# Mutating a nanobody against an Aliamphritea STAS domain-containing protein

Target, a STAS domain-containing protein from Aliamphritea: MAPFSCKPEAPDTLLLSGDLIFATAEHARQVTEARLAERTGRVVMDFSEISRVDSSALAFWLSCQRLAERNSLSLEAYNFPDEMVQMAELVGLSSSRIWK

Starting nanobody, numbered sequentially along the chain: QVQLVETGGGLVQTGGSLRLSCKASGRTSIIKSMGWFRQAPGKERDFVAKIRSSDGATTYADSVKGRFTISRDNASNMVYLLMNNLKPEDTAVYYCAAELPVLTFSGLTYRFLYWGQGTQVTVSS

This is the structural model for those sequences.
């Protein structure tokens, strides 16, 4: 199990590393939300160093997005694993389906 | 995370042919499709063609259908655009681009996030 980390990589980018699975998800949420609380404007979460994911990764993303909405951040996720794409499609997170 | 390099541009007479090449490197496993776009002077960048990584399905702009063919070589991570019967209006800088998934406020979407530097194609009368 690779430990999760969330570090500034560029002015508007947070680099995520390690595993984002059930065992790491609460820690991942805490450290990432702390990073997001420091920011304004546009933030990109770069998943390129994330190694393993399970359904906790989607819950993690949704939690970050709720914080971003409260704080008026423009938050996007890039470079995430194919498993995360597949899970997002399965649960109906396509761009044509907006939560109301 | 993805680097794209175009080659094969040049000067050609009306009715001629060129083949553009694009080498993809880096984290290519997450690419949904590879595409070609073009930008003529003073105009916006326009879609030309794309090829989906999963099954090779192709999509073309109406202005190039029947004249241009997009193809790929999975072994070399190369994507090609064969341009036949070229016209002066095909003169542009041609860009290779990679379409990747993005999670946004509105959910999962797909964008052409990574672009090459472009290669000039000039079609003379």
């Amino acid at each position: 199990m690779a430990p999760f980390s969330c570090k500034p990589e560029a002015p508007d980018t947070l680099l995520l590393s390690g595993d984002l699975i059930f065992a790491t998800a609460e820690h991942a949420r805490q450290v990432t939300e702390a990073r997001l609380a420091e920011r304004t404007g546009r933030v990109v979460m770069d998943f390129s160093e994330i190694s393993r994911v399970d359904s906790s990764a989607l819950a993690f993303w949704l939690s970050c997005q709720r914080l971003a909405e409260r704080n008026s951040l423009s938050l996007e996720a890039y470079n995430f694993p194919d498993e995360m794409v597949q899970m997002a499609e399965l649960v109906g997170l396509s761009s044509s389906r907006i939560w109301k | 995370q993805v680097q794209l390099v175009e080659t094969g541009g040049g000067l050609v007479q009306t009715g001629g042919s060129l083949r553009l090449s694009c080498k993809a490197s880096g984290r290519t496993s997450i690419i949904k499709s590879m595409g070609w776009f073009r930008q003529a002077p003073g105009k916006e960048r326009d879609f030309v063609a794309k090829i989906r990584s999963s099954d090779g399905a192709t999509t073309y702009a109406d202005s190039v259908k029947g004249r241009f063919t997009i193809s790929r070589d999975n072994a070399s991570n190369m994507v090609y655009l064969l341009m036949n019967n070229l016209k002066p209006e095909d003169t542009a800088v041609y860009y290779c681009a990679a379409e990747l998934p993005v999670l946004t406020f509105s959910g999962l979407t797909y964008r052409f996030l990574y672009w090459g530097q472009g290669t000039q194609v000039t079609v003379s009368s």

All structures and outcomes here are model predictions, and none has been tested by experiment.

Round 1. The starting nanobody, the first reference, receives L103S+L108W+T109P in CDR3. L103 lies against target W61, A77 and F80, L108 against F80 and E89, and T109 grazes S95. Predicted binding is greatly reduced, with no reliable pose. Serine gives up hydrophobic bulk and proline restricts the backbone, either of which could unseat the loop.

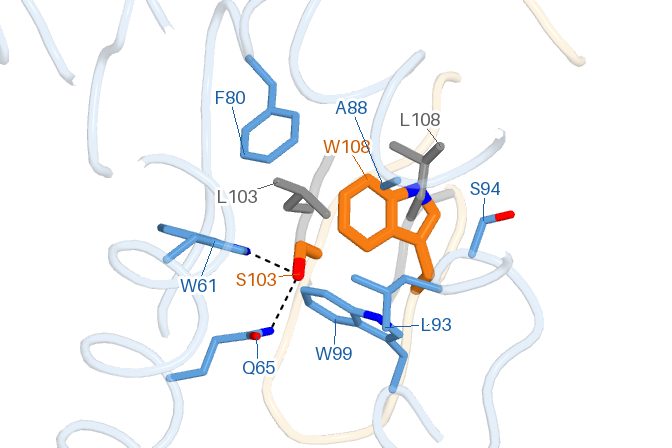
L108W and L103S near target W61, F80 and S94, with old side chains gray, new ones orange and target residues blue. Throughout, dashed lines are the polar contacts of just the one model drawn; the text counts only contacts that most of the models share.

Round 2. P101R+Y110G replaces a CDR3 proline touching target F80 and V85 and a tyrosine hydrogen-bonded to E89. This is a far poorer predicted binder, and its placement is uncertain. Arginine may suit the nonpolar patch badly, while glycine has no side chain to reach E89.

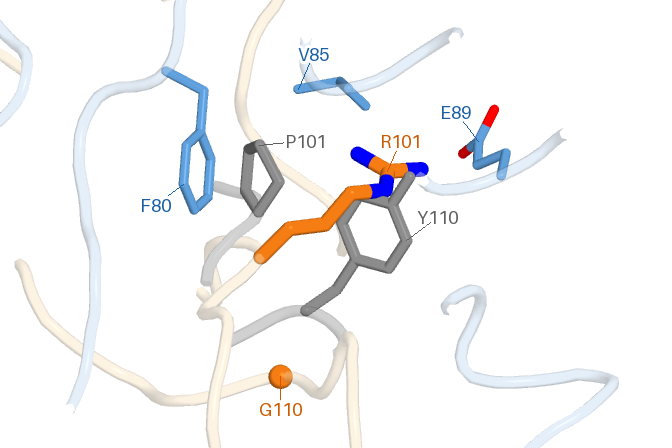
P101R and Y110G with target F80, V85 and E89.

Round 3. L103W+L108R+R111N changes both CDR3 leucines that touch target F80, plus an arginine salt-bridged to E76. The combination is predicted to be beneficial and becomes the reference. W103 keeps a backbone hydrogen bond to target A77 and spreads over F80, V85, A88, L93 and S94. R108 forms a salt bridge with E89, while N111 makes no lasting contact. Elsewhere, nanobody R27 pairs with target D82, and P101 loses its contacts. Broader hydrophobic coverage and new charge pairs plausibly outweigh the losses, though no single mutation can be credited.

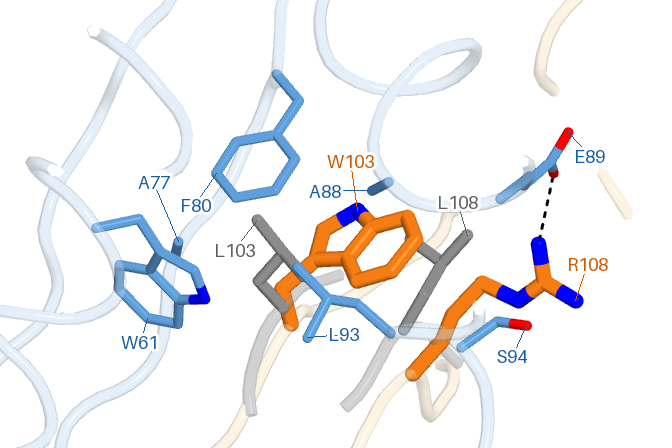
L103W and L108R with target A77, F80, E89 and S94.

Round 4. R27K+R108Y alters the CDR1 arginine paired with target D82 and the CDR3 arginine paired with E89. Predicted binding falls sharply, leaving no dependable pose. Tyrosine cannot form a salt bridge, and lysine may not reproduce arginine's hydrogen-bond geometry.

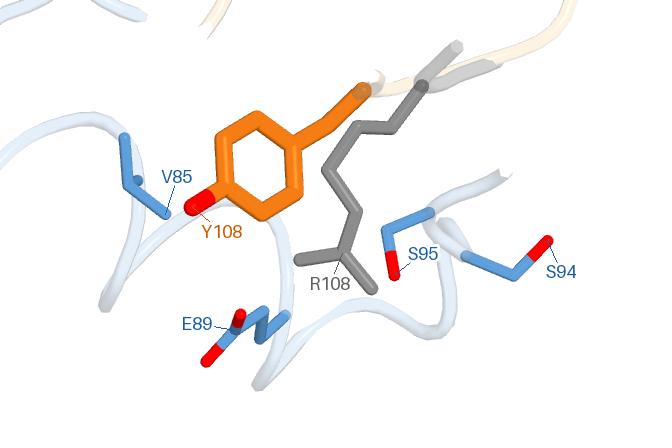
R108Y with target V85, E89, S94 and S95.

Round 5. W103F+Y114W exchanges two CDR3 aromatics, one covering the target patch around F80 and the other hydrogen-bonded to N79. The pair is predicted to be strongly deleterious, and the complex is unresolved. Phenylalanine may cover too little of the patch, and tryptophan lacks tyrosine's hydroxyl.

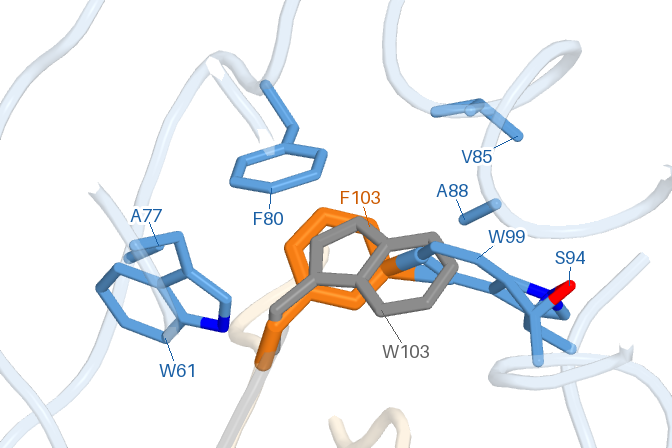
W103F with target W61, F80, V85 and A88.

Round 6. In R27L+S106P+Y114T, the outgoing R27 pairs with target D82, S106 skims S95, S96 and W99, and Y114 bonds to N79. The result is a much poorer predicted binder with no settled position. Leucine removes a charge pair, threonine may fall short of N79, and proline could distort CDR3.

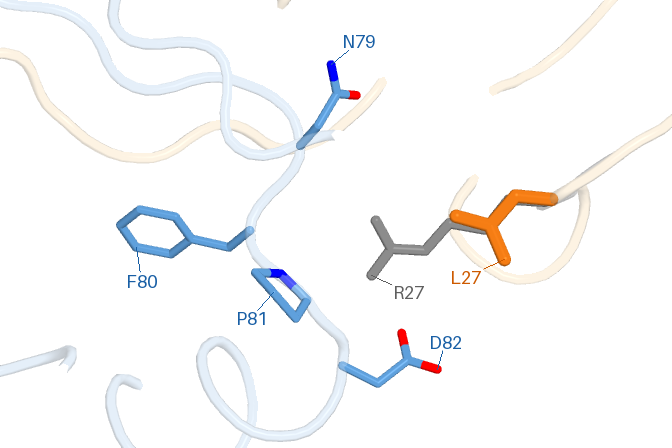
R27L, overlaid on the reference pose, with target N79, F80, P81 and D82.

Round 7. L100A+V102N+W103E rewrites a CDR3 stretch where L100 brushes target N79, V102 rests on E76 and Y78, and W103 covers the F80 patch. Predicted binding is severely reduced, and no trustworthy pose emerges. All three mutations remove nonpolar surface, and burying glutamate among hydrophobic residues would probably be costly.

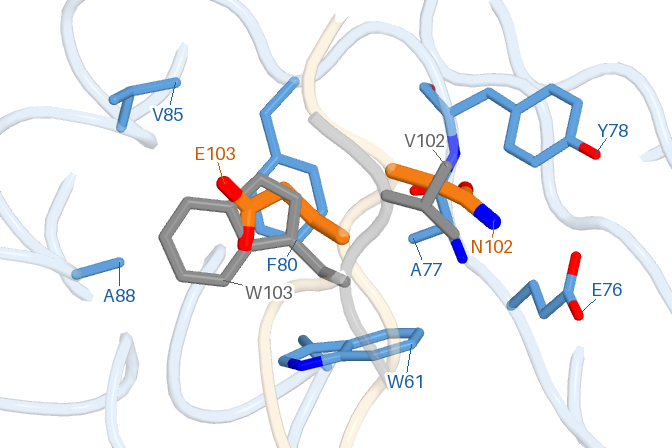
W103E and V102N, overlaid on the reference pose, with target E76, Y78 and F80.

Round 8. W103F+R108I replaces the tryptophan on target F80 and V85 and the arginine paired with E89. This is a far poorer predicted binder, which the model cannot place reliably. Isoleucine forfeits the salt bridge. Both W103F variants fare badly, but each carries a second mutation, so phenylalanine's share is unclear.

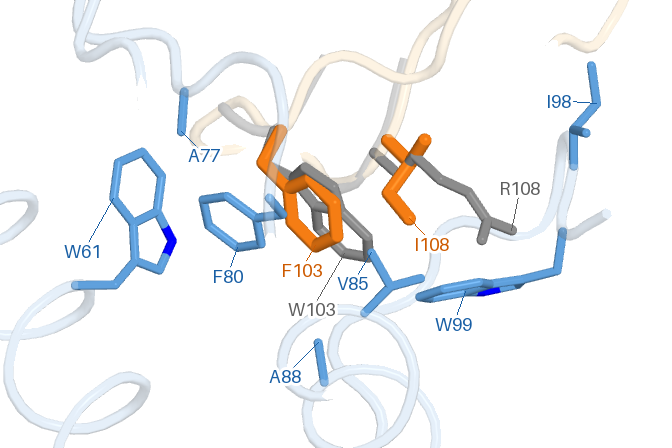
W103F and R108I with target W61, F80, V85 and A88.

Round 9. F105M+S106N changes a CDR3 phenylalanine resting on target W99 and a serine lightly touching S95, S96 and W99. Predicted binding is improved, and this design becomes the reference. M105 settles on a different surface, made of target L75 and the helix residues Q65, A68 and E69, while N106 stays peripheral. Flexible methionine may fit there better than a rigid ring, although it is not tested alone.

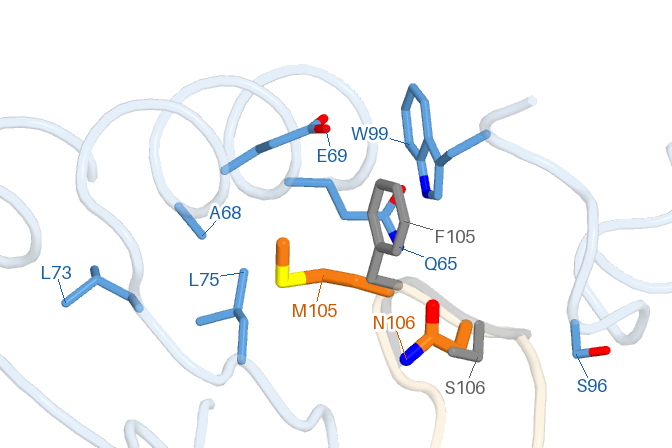
F105M and S106N with target Q65, A68, E69, L75 and W99.

Round 10. V102Y+G107N enlarges the CDR3 valine on target E76 and Y78 and a glycine skirting the target loop from L93 to S96. The mutations are predicted to be highly deleterious, with no credible pose. Tyrosine may crowd the target strand, and the nanobody loop may need glycine's flexibility.

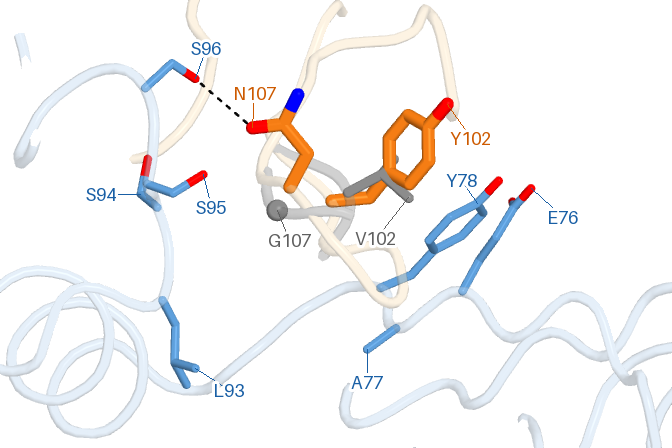
V102Y and G107N with target E76, Y78, S94 and S95.

Round 11. R27V+V102Y+L113W replaces the arginine paired with target D82 and two CDR3 residues flanking Y78. Predicted binding drops steeply, and the binding mode is undefined. Besides the lost salt bridge, two large rings may overfill the space around Y78.

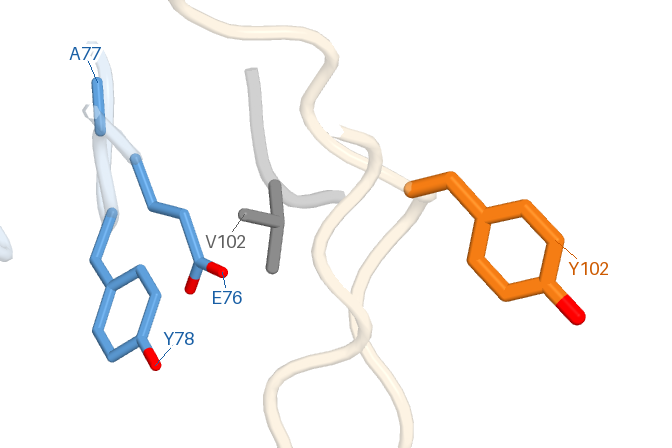
V102Y, overlaid on the reference pose, with target E76, A77 and Y78.

Round 12. T104I+M105R alters a CDR3 threonine whose backbone bonds to target Q65 and the methionine on the same helix. The variant is a much poorer predicted binder. It docks differently, with I104 on target D82 and V85 and R105 bonding to the backbone of F47, I50, N79 and F80. These many new contacts apparently do not compensate for leaving the original arrangement.

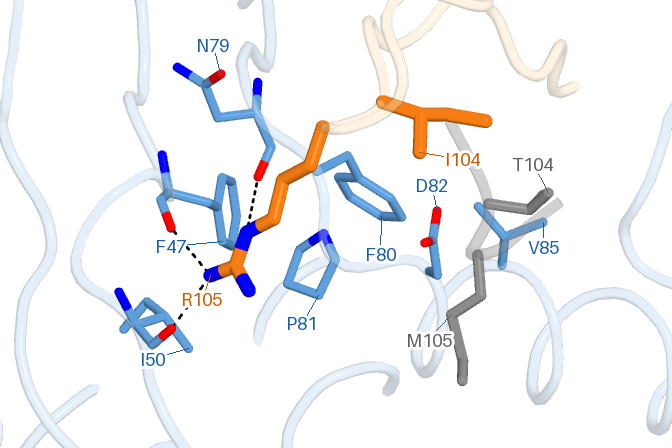
M105R and T104I, with the reference overlaid on the variant, near target F47, N79, F80 and D82.

Round 13. T104W+M105V+L113F changes the same two residues beside target Q65, along with the leucine on Y78. Predicted binding is greatly reduced. In a different pose, W104 meets target E76 and A77, V105 meets F80, and F113 moves to S96 and W99. Both variants that alter positions 104 and 105 together dock differently, suggesting that this segment helps position CDR3.

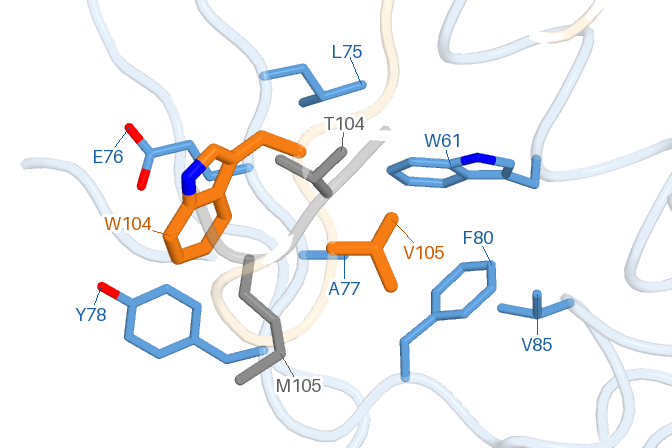
M105V and T104W, with the reference overlaid on the variant, near target E76, A77 and F80.

Round 14. R27Y+L100F+L113F puts aromatics where R27 pairs with target D82, L100 grazes N79 and L113 leans on Y78. The set is predicted to be strongly deleterious. Y27 offers D82 only a hydrogen bond, F100 makes slight contact, and F113 adds target V44. Nanobody Q1 loses its bond to S48 and its contact with N79, and M105 loses L75. The added ring surface seems a poor trade for these contacts and the salt bridge.

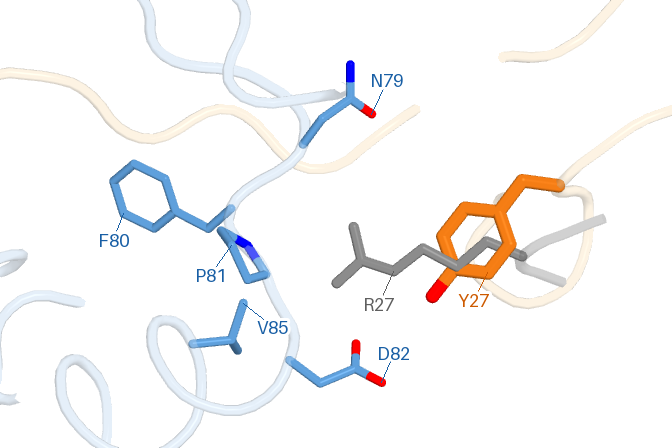
R27Y with target N79, F80, P81 and D82.

Round 15. I30K+W103H changes a CDR1 isoleucine at the edge of target D82 and the tryptophan now spanning W61, F80, V85, A88, L93 and S94. This is a far poorer predicted binder without a reliable pose. Smaller, more polar histidine probably suits the patch badly, and a lysine near D82 does not rescue the variant.

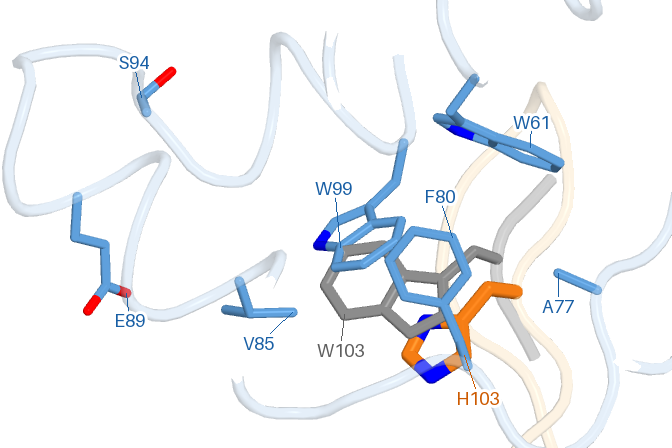
W103H with target W61, F80, V85 and S94.

Round 16. W103L+R108L restores the starting leucines in place of the tryptophan on the F80 patch and the arginine paired with target E89. Predicted binding is much reduced. The pose shifts: L103 keeps target W61, F80 and the A77 backbone bond but covers less, and L108 touches A88 and E89 without a charge pair. Nanobody R27 also loses its salt bridge to D82. This supports the joint value of W103 and R108 without separating them.

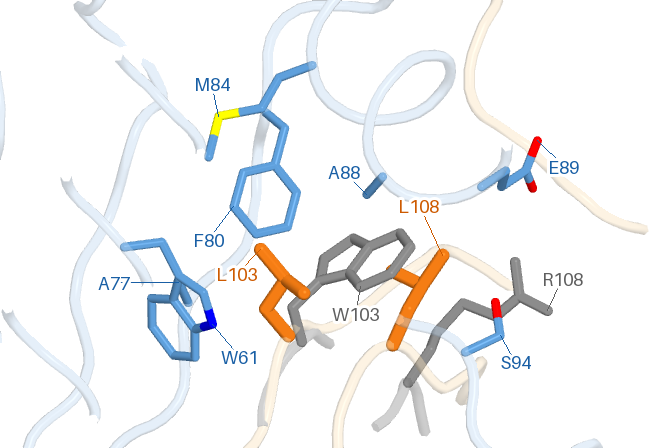
W103L and R108L with target W61, A77, F80 and E89.

Round 17. N106P+G107H+L113K alters two CDR3 residues brushing target S95 and S96, plus the leucine on Y78. The trio is predicted to be severely deleterious, and its docking is uncertain. Proline and histidine may strain the loop, while lysine brings charge to a nonpolar contact.

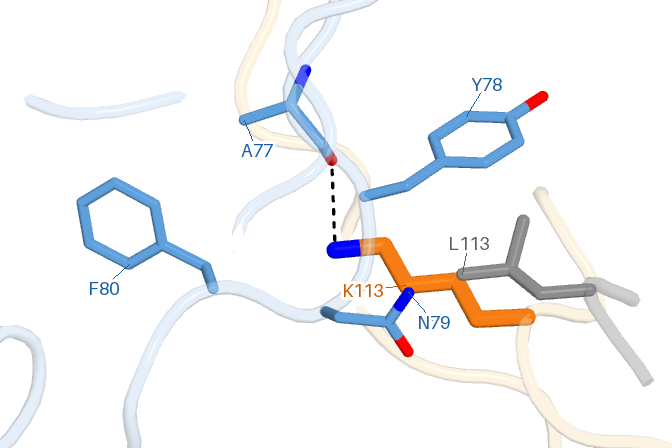
L113K with target A77, Y78, N79 and F80.

Round 18. R27K+T104Y+R108K replaces the arginines paired with target D82 and E89 and the threonine beside Q65. Predicted binding is greatly reduced, with no dependable pose. Keeping both positive charges is not enough here: arginine's geometry may matter, or tyrosine may be too bulky at position 104.

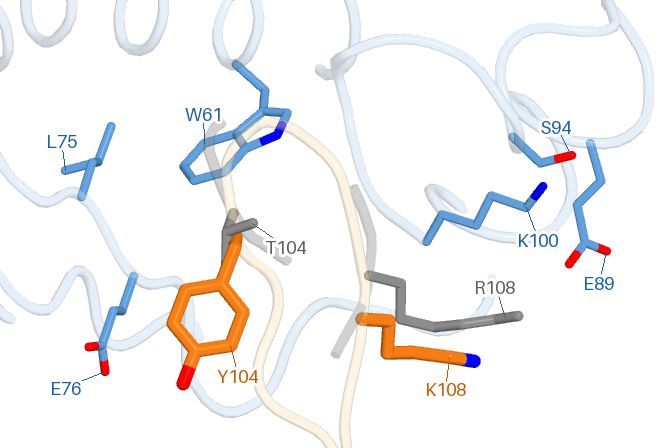
R108K and T104Y with target W61, E76, E89 and S94.

The best design comes from round 9 and carries L103W+F105M+S106N+L108R+R111N. It is a far better predicted binder than the start, with moderate confidence in its modelled interface.

Final sequence: QVQLVETGGGLVQTGGSLRLSCKASGRTSIIKSMGWFRQAPGKERDFVAKIRSSDGATTYADSVKGRFTISRDNASNMVYLLMNNLKPEDTAVYYCAAELPVWTMNGRTYNFLYWGQGTQVTVSS

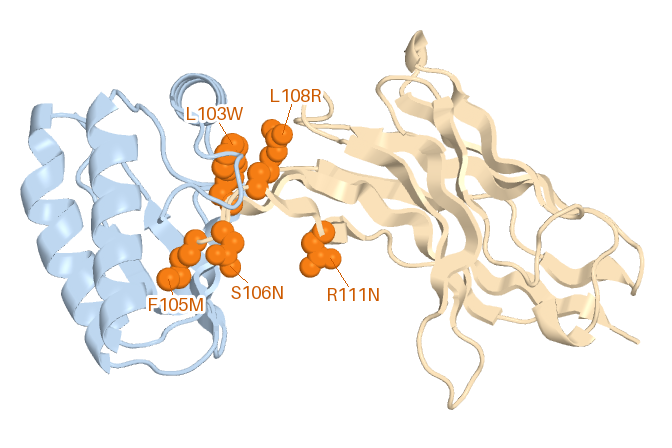
The final complex, with the target pale blue, the nanobody pale orange and side chains that differ from the start as orange spheres.

For this target, the predictions favor a large hydrophobic side chain, tryptophan, at nanobody position 103. It covers target W61, F80, V85, A88, L93 and S94 while its backbone bonds to A77. They also favor arginines at 27 and 108, facing target D82 and E89, and a flexible methionine at 105 against the Q65 helix and L75. Modest aliphatic residues at 102 and 113 flank target Y78, while nanobody Q1, T104 and Y114 supply hydrogen bonds to S48, Q65 and N79.

The predictions argue against smaller or polar residues at 103, replacing either arginine even with lysine, bulky rings at 102, 104 or 113, and prolines or loss of glycine at 106 and 107. Because every round combines mutations, these preferences for individual positions remain inferences.